# Side-chain substitutions in an antibody Fv modelled against a DUF2442 domain-containing protein

Target, a DUF2442 domain-containing protein from the Terrabacteria group: MLQPKLVRVEAIFPLTLRLYYETGEVKLFGVTPYATGSWFGELKDEAYFKSVRLLPGGVGSEWNNGQDISPHELYERSVPA

Starting Fv: VH: EVQLVESGGGLVQPGGSLRLSCAASGLTVSSGGMRWVRQAPGKGLEWVSLILYSGSTYYADSVKGRFIISRHNSKNILYLQMNSLRAEDTAVYFCARGHSMFSLDVWGQGTAVTVSA VL: DIQLTQSPSFLSASVGDRVTITCRASQGISIYLAWYQQKPGRAPKLLIYAADSLESGVPSRFSGSGSGTVFTLTISSLQPEDFATYYCQQGDDPRITFGQGTKLEIK

Co-folded model of the target and the binder:
Amino acid sequence: MLQPKLVRVEAIFPLTLRLYYETGEVKLFGVTPYATGSWFGELKDEAYFKSVRLLPGGVGSEWNNGQDISPHELYERSVPA
Amino acid sequence: EVQLVESGGGLVQPGGSLRLSCAASGLTVSSGGMRWVRQAPGKGLEWVSLILYSGSTYYADSVKGRFIISRHNSKNILYLQMNSLRAEDTAVYFCARGHSMFSLDVWGQGTAVTVSA
Amino acid sequence: DIQLTQSPSFLSASVGDRVTITCRASQGISIYLAWYQQKPGRAPKLLIYAADSLESGVPSRFSGSGSGTVFTLTISSLQPEDFATYYCQQGDDPRITFGQGTKLEIK
Repeated sequence: MLQPKLVRVEAIFPLTLRLYYETGEVKLFGVTPYATGSWFGELKDEAYFKSVRLLPGGVGSEWNNGQDISPHELYERSVPA
Repeated sequence: EVQLVESGGGLVQPGGSLRLSCAASGLTVSSGGMRWVRQAPGKGLEWVSLILYSGSTYYADSVKGRFIISRHNSKNILYLQMNSLRAEDTAVYFCARGHSMFSLDVWGQGTAVTVSA
Repeated sequence: DIQLTQSPSFLSASVGDRVTITCRASQGISIYLAWYQQKPGRAPKLLIYAADSLESGVPSRFSGSGSGTVFTLTISSLQPEDFATYYCQQGDDPRITFGQGTKLEIK
């Protein structure tokens, strides 16, 4: 199933994304389970975590060194804000 | 429909150059990490290069200094400039999108490069 | 670079068999392991991502498990369309790497 498009993404302490969808939904996604390993472990640094940005066209989000989480997973595993 | 279509392969002599193109439709080449992966005849898959959303580039040691990954965002095309080609560069070259937890979920059908005297 | 070694390199099996392919990483890669199926003359197809997550549209007879350095792909009951070459791939580094492949042939 396709998820709605993101219109805004905010990094929130600790390791949480606030996701704003084109539907008006606002959802919270905990990143802590993903912040492990050599590449994704960089997300543990809150200064780096703040580098998250919305991809063009609202198709997802990405951190500076290319880490991303599936748009479907972001929508399905987040909780209403 | 999401699609990646490679072109520009062919026969080239050692020391020659070739530029591969990957035209994207249904996705944007600048919206995530794009990669080149190659497969020599009868062999396994070998990662070649990556360009991130930020523009940062990464290369396999076997091609570093000889290959240049780039993109043209308004044309929605990914490129691989291959210089100083060697016989061991003979392969089918695929472009692929990195998505879904660093997996490669969209692949082109590949373009063949043969480096032979 | 992170090296991935698959075992076995070749596997002969019959329709209906249960098969398991192992991928071993030279260092810990957490859960960042994907599995691909490739048929001759075709591009690879993603089967499993994040060690155990089934890609959309992939039959449930495929499953993945593992973390750290040892991972497995299991096909619970082989079908005729499953005879192919399978690759593991690590994504714990921007410089991704693939296993050498496992060719699954009909017995």

The site comprised a helix-and-loop stretch from Tyr34 to Phe40, strands and loops from Arg53 to Ser70, and a helix bearing Glu73 and Arg77. Numbering is sequential along each chain. Binder residues are marked VH or VL, and unmarked residues belong to the target.

All structures were modelled, so every effect on binding is a prediction rather than a measurement. Each variant was made from and compared with the template, the best design up to that point.

## 1. VH Phe102Arg

VH Phe102, in CDR-H3, lay against Trp39. The predicted effect of Phe102Arg was unfavorable for binding. The complex could not be modelled reliably, and a long, charged side chain may have been ill suited to this aromatic surface.

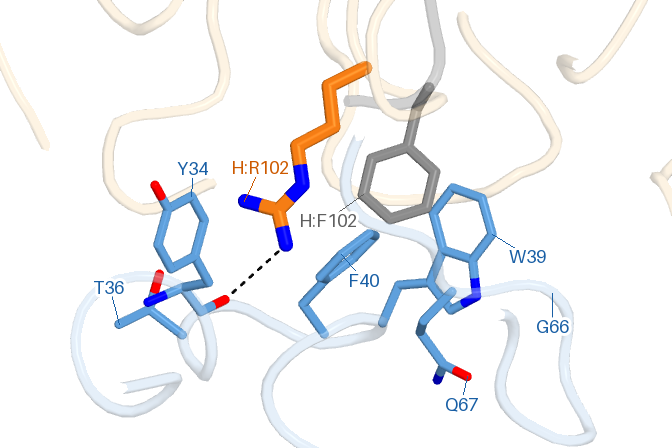
VH Phe102Arg near Trp39 and Phe40, with the old side chain gray, the new one orange and target residues blue. In every panel, a dashed line is a polar contact in that particular model; the description keeps to bonds found in a majority of the models.

## 2. VL Asp92Tyr

VL Asp92, in CDR-L3, touched Gly37 and hydrogen-bonded to Ser38 and the Trp39 backbone. Asp92Tyr was predicted to lower affinity. No dependable pose emerged, possibly because a bulky ring could not reproduce the carboxylate's close polar contacts.

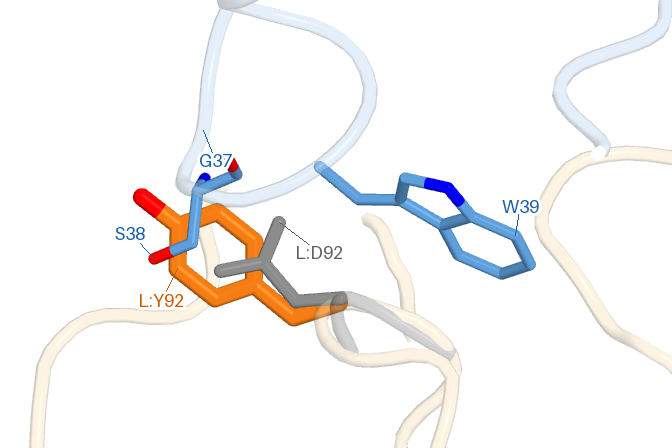
VL Asp92Tyr, laid onto the template's pose, beside Gly37, Ser38 and Trp39.

## 3. VL Pro94Lys

VL Pro94, also in CDR-L3, rested on Trp39. Carrying Pro94Lys, the Fv was expected to bind much like the template, which was retained. Lysine kept the contact, its methylene chain presumably standing in for the proline ring.

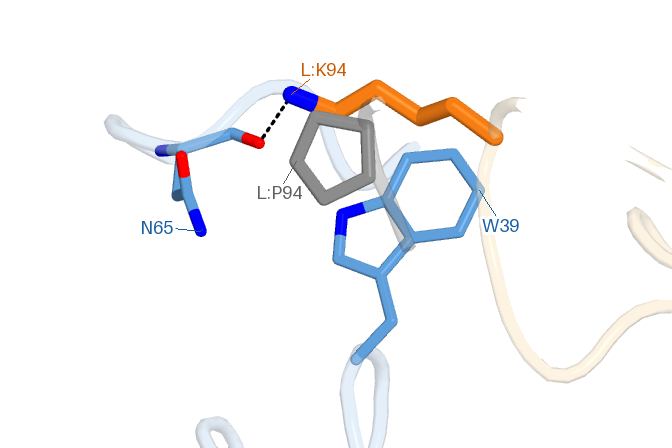
VL Pro94Lys with Trp39 and Asn65.

## 4. VH Leu52Pro

VH Leu52, in CDR-H2, only grazed Asn65 and Gly66. The computed verdict on Leu52Pro was reduced binding. The binding geometry became uncertain. Proline restricts the backbone and lacks an amide hydrogen, so it may have distorted the loop.

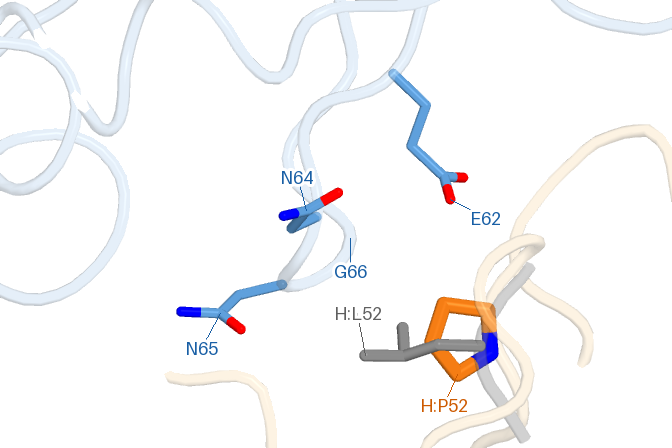
VH Leu52Pro near Asn65 and Gly66.

## 5. VL Gly91Arg

VL Gly91, in CDR-L3, made marginal contact with Trp39. The modelled effect of Gly91Arg was unfavorable. The Fv could not be placed with confidence, perhaps because there was little room for so large a side chain.

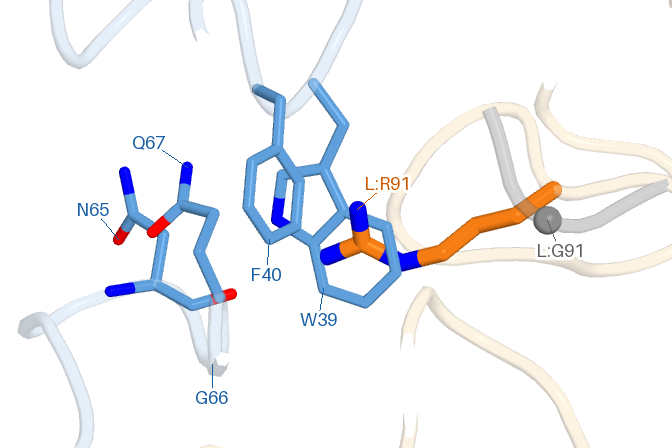
VL Gly91Arg, laid onto the template's pose, near Trp39, Phe40 and Gln67.

## 6. VL Ser53Arg

VL Ser53, in CDR-L2, had no persistent contact with the target. Ser53Arg was predicted to enhance affinity, and the variant became the template.

Arginine formed a salt bridge with Glu73, hydrogen-bonded to Tyr34, and packed against both residues and Arg77. Its reach and charge apparently outweighed any repulsion from Arg77. Elsewhere, VL Tyr49 gained a hydrogen bond to Glu73, while VH Phe102 gained contact with Gly66 and a bond from its backbone to Asp68.

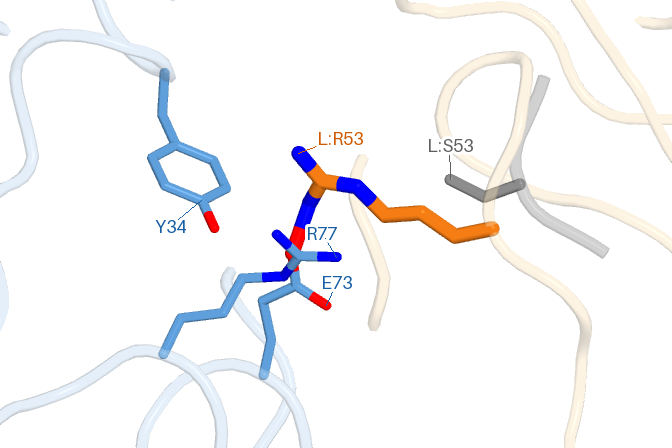
VL Ser53Arg with Tyr34, Glu73 and Arg77.

## 7. VH Phe102Tyr

VH Phe102 now touched Trp39, Phe40, Gly66 and Gln67, and its backbone bonded to Asp68. With Phe102Tyr, the Fv was expected to bind about as well as the template, which was kept. Tyrosine stayed against both aromatic residues and hydrogen-bonded to Trp39, but lost the other contacts. The backbone of VH Met101 also lost a bond to Asp68, so gains and losses may have cancelled.

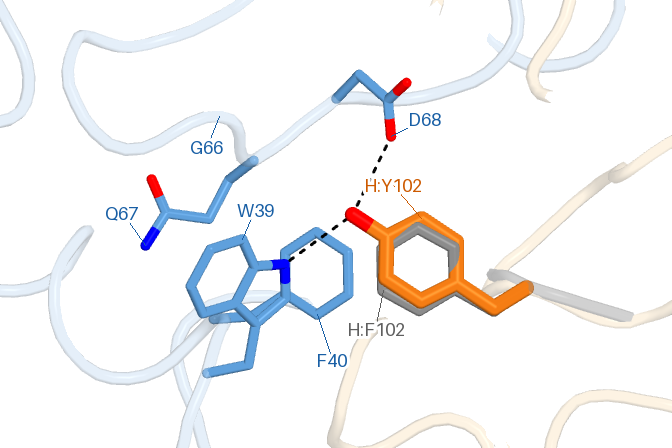
VH Phe102Tyr near Trp39, Phe40 and Asp68, with the template laid onto the variant's pose.

## 8. VL Tyr32Arg

VL Tyr32, in CDR-L1, lay against Thr36 and Phe40 and hydrogen-bonded to the Tyr34 backbone. For Tyr32Arg, the prediction was reduced binding. Arginine added hydrogen bonds to Thr36 and still reached Phe40 and the Tyr34 backbone, but VL Arg53 lost its hold on Tyr34. That disturbance, or a charge beside Phe40, may have outweighed the new bonds.

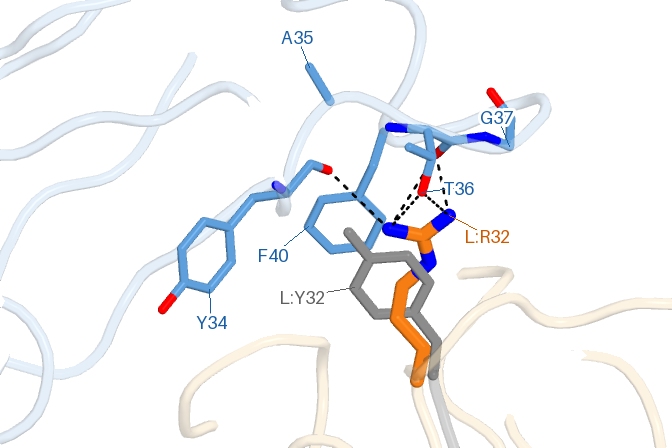
VL Tyr32Arg with Tyr34, Thr36 and Phe40.

## 9. VL Tyr32Thr

Tyr32Thr shortened the same VL side chain, which contacted Tyr34, Thr36 and Phe40. Its computed effect was roughly neutral, and the template stood. Threonine made no lasting contact, suggesting that the ring was dispensable and that arginine had introduced a penalty of its own.

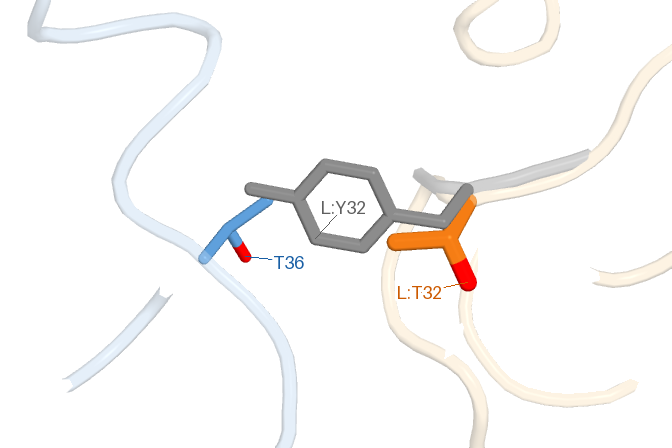
VL Tyr32Thr near Thr36, with the template laid onto the variant's pose.

## 10. VH Phe102Gly

Phe102Gly removed the VH ring that touched Trp39, Phe40, Gly66 and Gln67. The substitution was predicted to enhance affinity greatly and was carried forward.

Glycine kept only the backbone hydrogen bond to Asp68, while VH Ser100 gained contact with Ile69. The remaining contacts did not readily explain so large a gain. Since arginine and tyrosine had not helped here, removing bulk or adding flexibility may have let CDR-H3 settle against the Asp68–Ile69 strand.

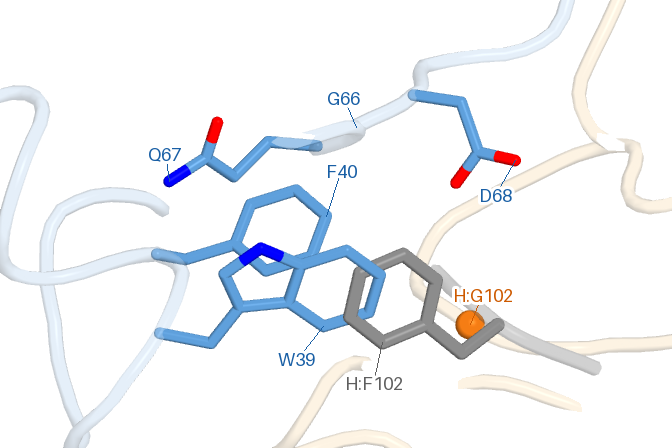
VH Phe102Gly with Trp39, Phe40, Gly66, Gln67 and Asp68.

## 11. VH Met101Trp

VH Met101, in CDR-H3, contacted Tyr34, Phe40 and Glu73, and its backbone hydrogen-bonded to Asp68. Carrying Met101Trp, the Fv was expected to bind better than the template and replaced it.

Tryptophan preserved these interactions, reached Phe29 and Ile69, and hydrogen-bonded to Glu73. The indole probably filled a largely hydrophobic pocket more completely while offering its NH to the carboxylate. VL Ile31 also came into contact with Tyr34.

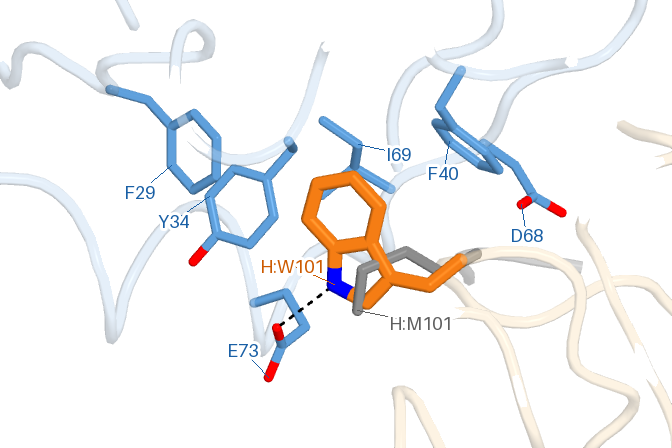
VH Met101Trp among Phe29, Tyr34, Phe40, Ile69 and Glu73.

## 12. VH Leu52Val

VH Leu52 by now sat against Asn65 and Gly66. The modelled verdict on Leu52Val was improved binding, and the variant became the template. Valine kept both contacts, and nearby VH Ser54 gained packing against Asn64 and a hydrogen bond to its backbone. The shorter side chain may have let CDR-H2 approach more closely without proline's backbone constraint.

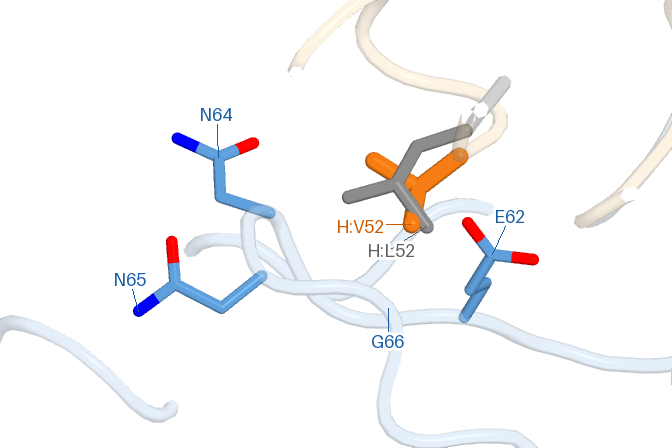
VH Leu52Val with Asn64, Asn65 and Gly66.

## 13. VL Asp92Ser

VL Asp92 touched Gly37 and hydrogen-bonded to the side chain and backbone of Ser38 and to the Trp39 backbone. The predicted effect of Asp92Ser was unfavorable. Only the backbone bond to Trp39 survived, although VL Asp93 picked up a bond to Ser38. With both a larger and a smaller replacement faring worse, aspartate's length and carboxylate appeared well matched to this loop.

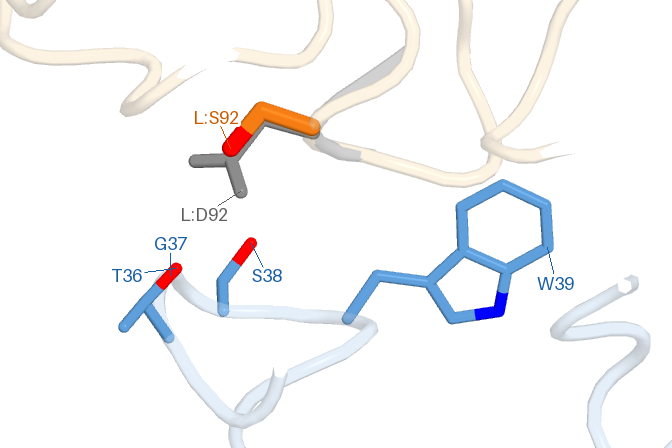
VL Asp92Ser beside Gly37, Ser38 and Trp39.

## 14. VL Arg53Gly

VL Arg53 paired with Glu73, hydrogen-bonded to Tyr34 and lay against Arg77. Arg53Gly was predicted to lower affinity. Glycine, like the original serine, made no sustained contact, and VL Ile31 lost Tyr34. This supported the inference that the position benefited from a long, basic side chain.

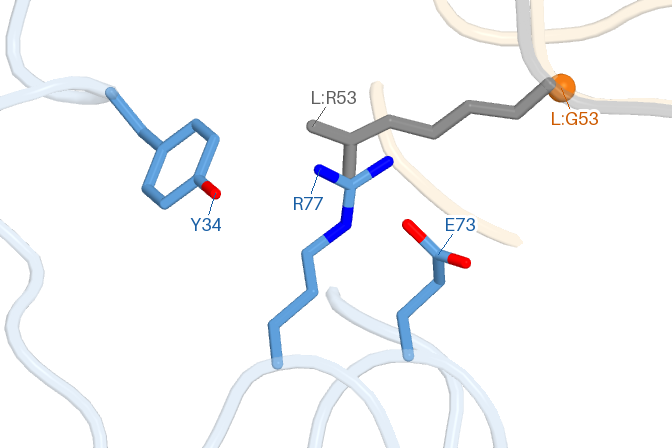
VL Arg53Gly with Tyr34, Glu73 and Arg77.

## 15. VH Trp101Met

VH Trp101 contacted Phe29, Tyr34, Phe40, Ile69 and Glu73, and its backbone bonded to Asp68. With Trp101Met, the Fv was expected to bind far worse than the template. Methionine kept the Asp68 bonds but lost Phe29, Ile69 and the hydrogen bond to Glu73, again pointing to the value of the indole.

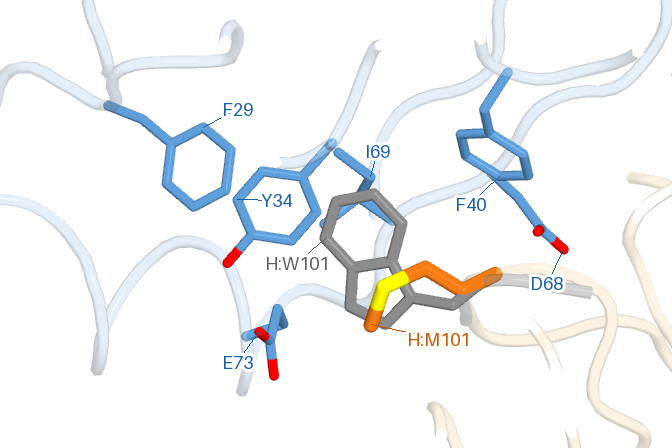
VH Trp101Met among Phe29, Tyr34, Phe40, Ile69 and Glu73.

## 16. VH Val52Tyr

VH Val52 rested on Asn65 and Gly66. For Val52Tyr, the computed verdict was sharply reduced binding. Tyrosine kept both contacts and reached Trp39, but VH Ser54 lost Asn64 and the VH Gly33 backbone lost a hydrogen bond to Glu62. The ring probably pushed its neighbors away from the target.

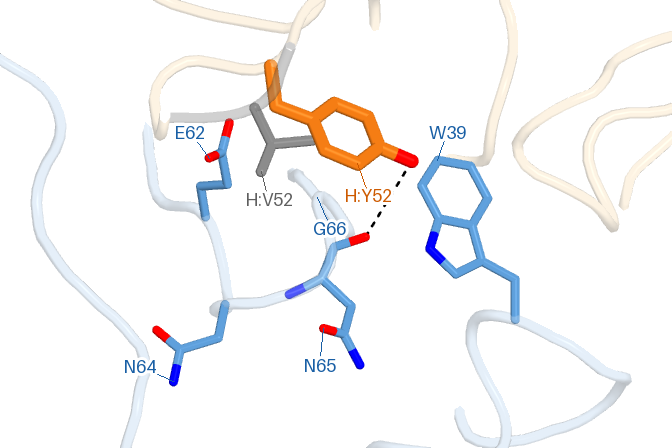
VH Val52Tyr with Trp39, Glu62, Asn64, Asn65 and Gly66.

## 17. VH Ser100Leu

VH Ser100, in CDR-H3, touched Ile69 and Ser70 and hydrogen-bonded to the Ser70 backbone. The modelled effect of Ser100Leu was strongly unfavorable. Leucine only brushed Asp68, Ser70 and Glu73, and VH Ser31, Val52 and Ser54 each lost a contact. Replacing a small hydroxyl group with nonpolar bulk likely cost the hydrogen bond and unseated the VH loops.

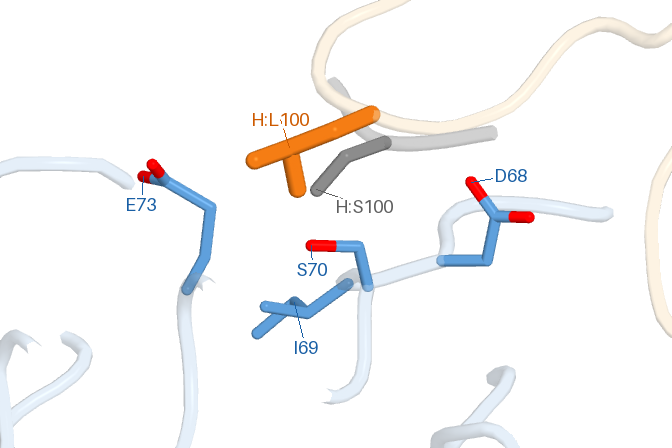
VH Ser100Leu near Asp68, Ile69, Ser70 and Glu73.

## Final design

Variant 12 was the best overall, combining VH Leu52Val, Met101Trp and Phe102Gly with VL Ser53Arg. Its interface was modelled with confidence, and it was predicted to bind far better than the starting Fv.

Final Fv: VH: EVQLVESGGGLVQPGGSLRLSCAASGLTVSSGGMRWVRQAPGKGLEWVSLIVYSGSTYYADSVKGRFIISRHNSKNILYLQMNSLRAEDTAVYFCARGHSWGSLDVWGQGTAVTVSA VL: DIQLTQSPSFLSASVGDRVTITCRASQGISIYLAWYQQKPGRAPKLLIYAADRLESGVPSRFSGSGSGTVFTLTISSLQPEDFATYYCQQGDDPRITFGQGTKLEIK

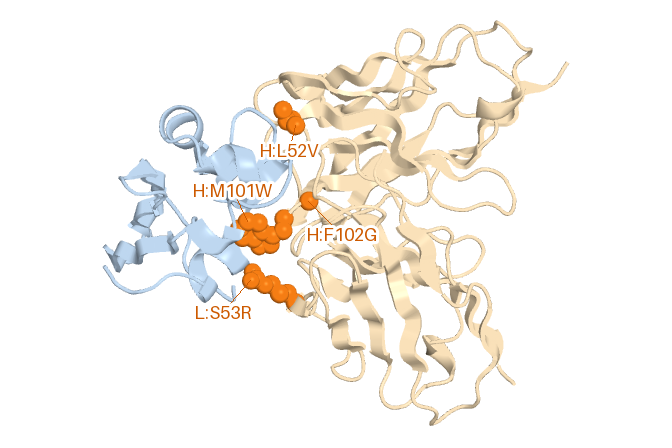
The final complex, with the target pale blue, the binder pale orange and side chains that differ from the start shown as orange spheres.

## What the predictions favored against this target

The predictions favored an interface centered on CDR-H3. Tryptophan at VH 101 occupied the pocket formed by Phe29, Tyr34, Phe40 and Ile69 and bonded to Glu73. Small residues were preferred on either side: serine at VH 100 to engage the Ser70 backbone, and glycine at VH 102, whose backbone joined that of VH 101 in bonding to Asp68.

Around this core, the models favored arginine at VL 53 for Glu73 and Tyr34, aspartate at VL 92 for the Ser38 loop, and a compact valine at VH 52 against Asn65 and Gly66. VL 94 tolerated lysine and VL 32 tolerated threonine.

The predictions argued against arginine at VH 102, VL 32 or VL 91, proline or tyrosine at VH 52, and leucine at VH 100. They also disfavored giving up VH Trp101, VL Arg53 or VL Asp92. Added contacts did not ensure better predicted binding, particularly when neighboring residues lost their own.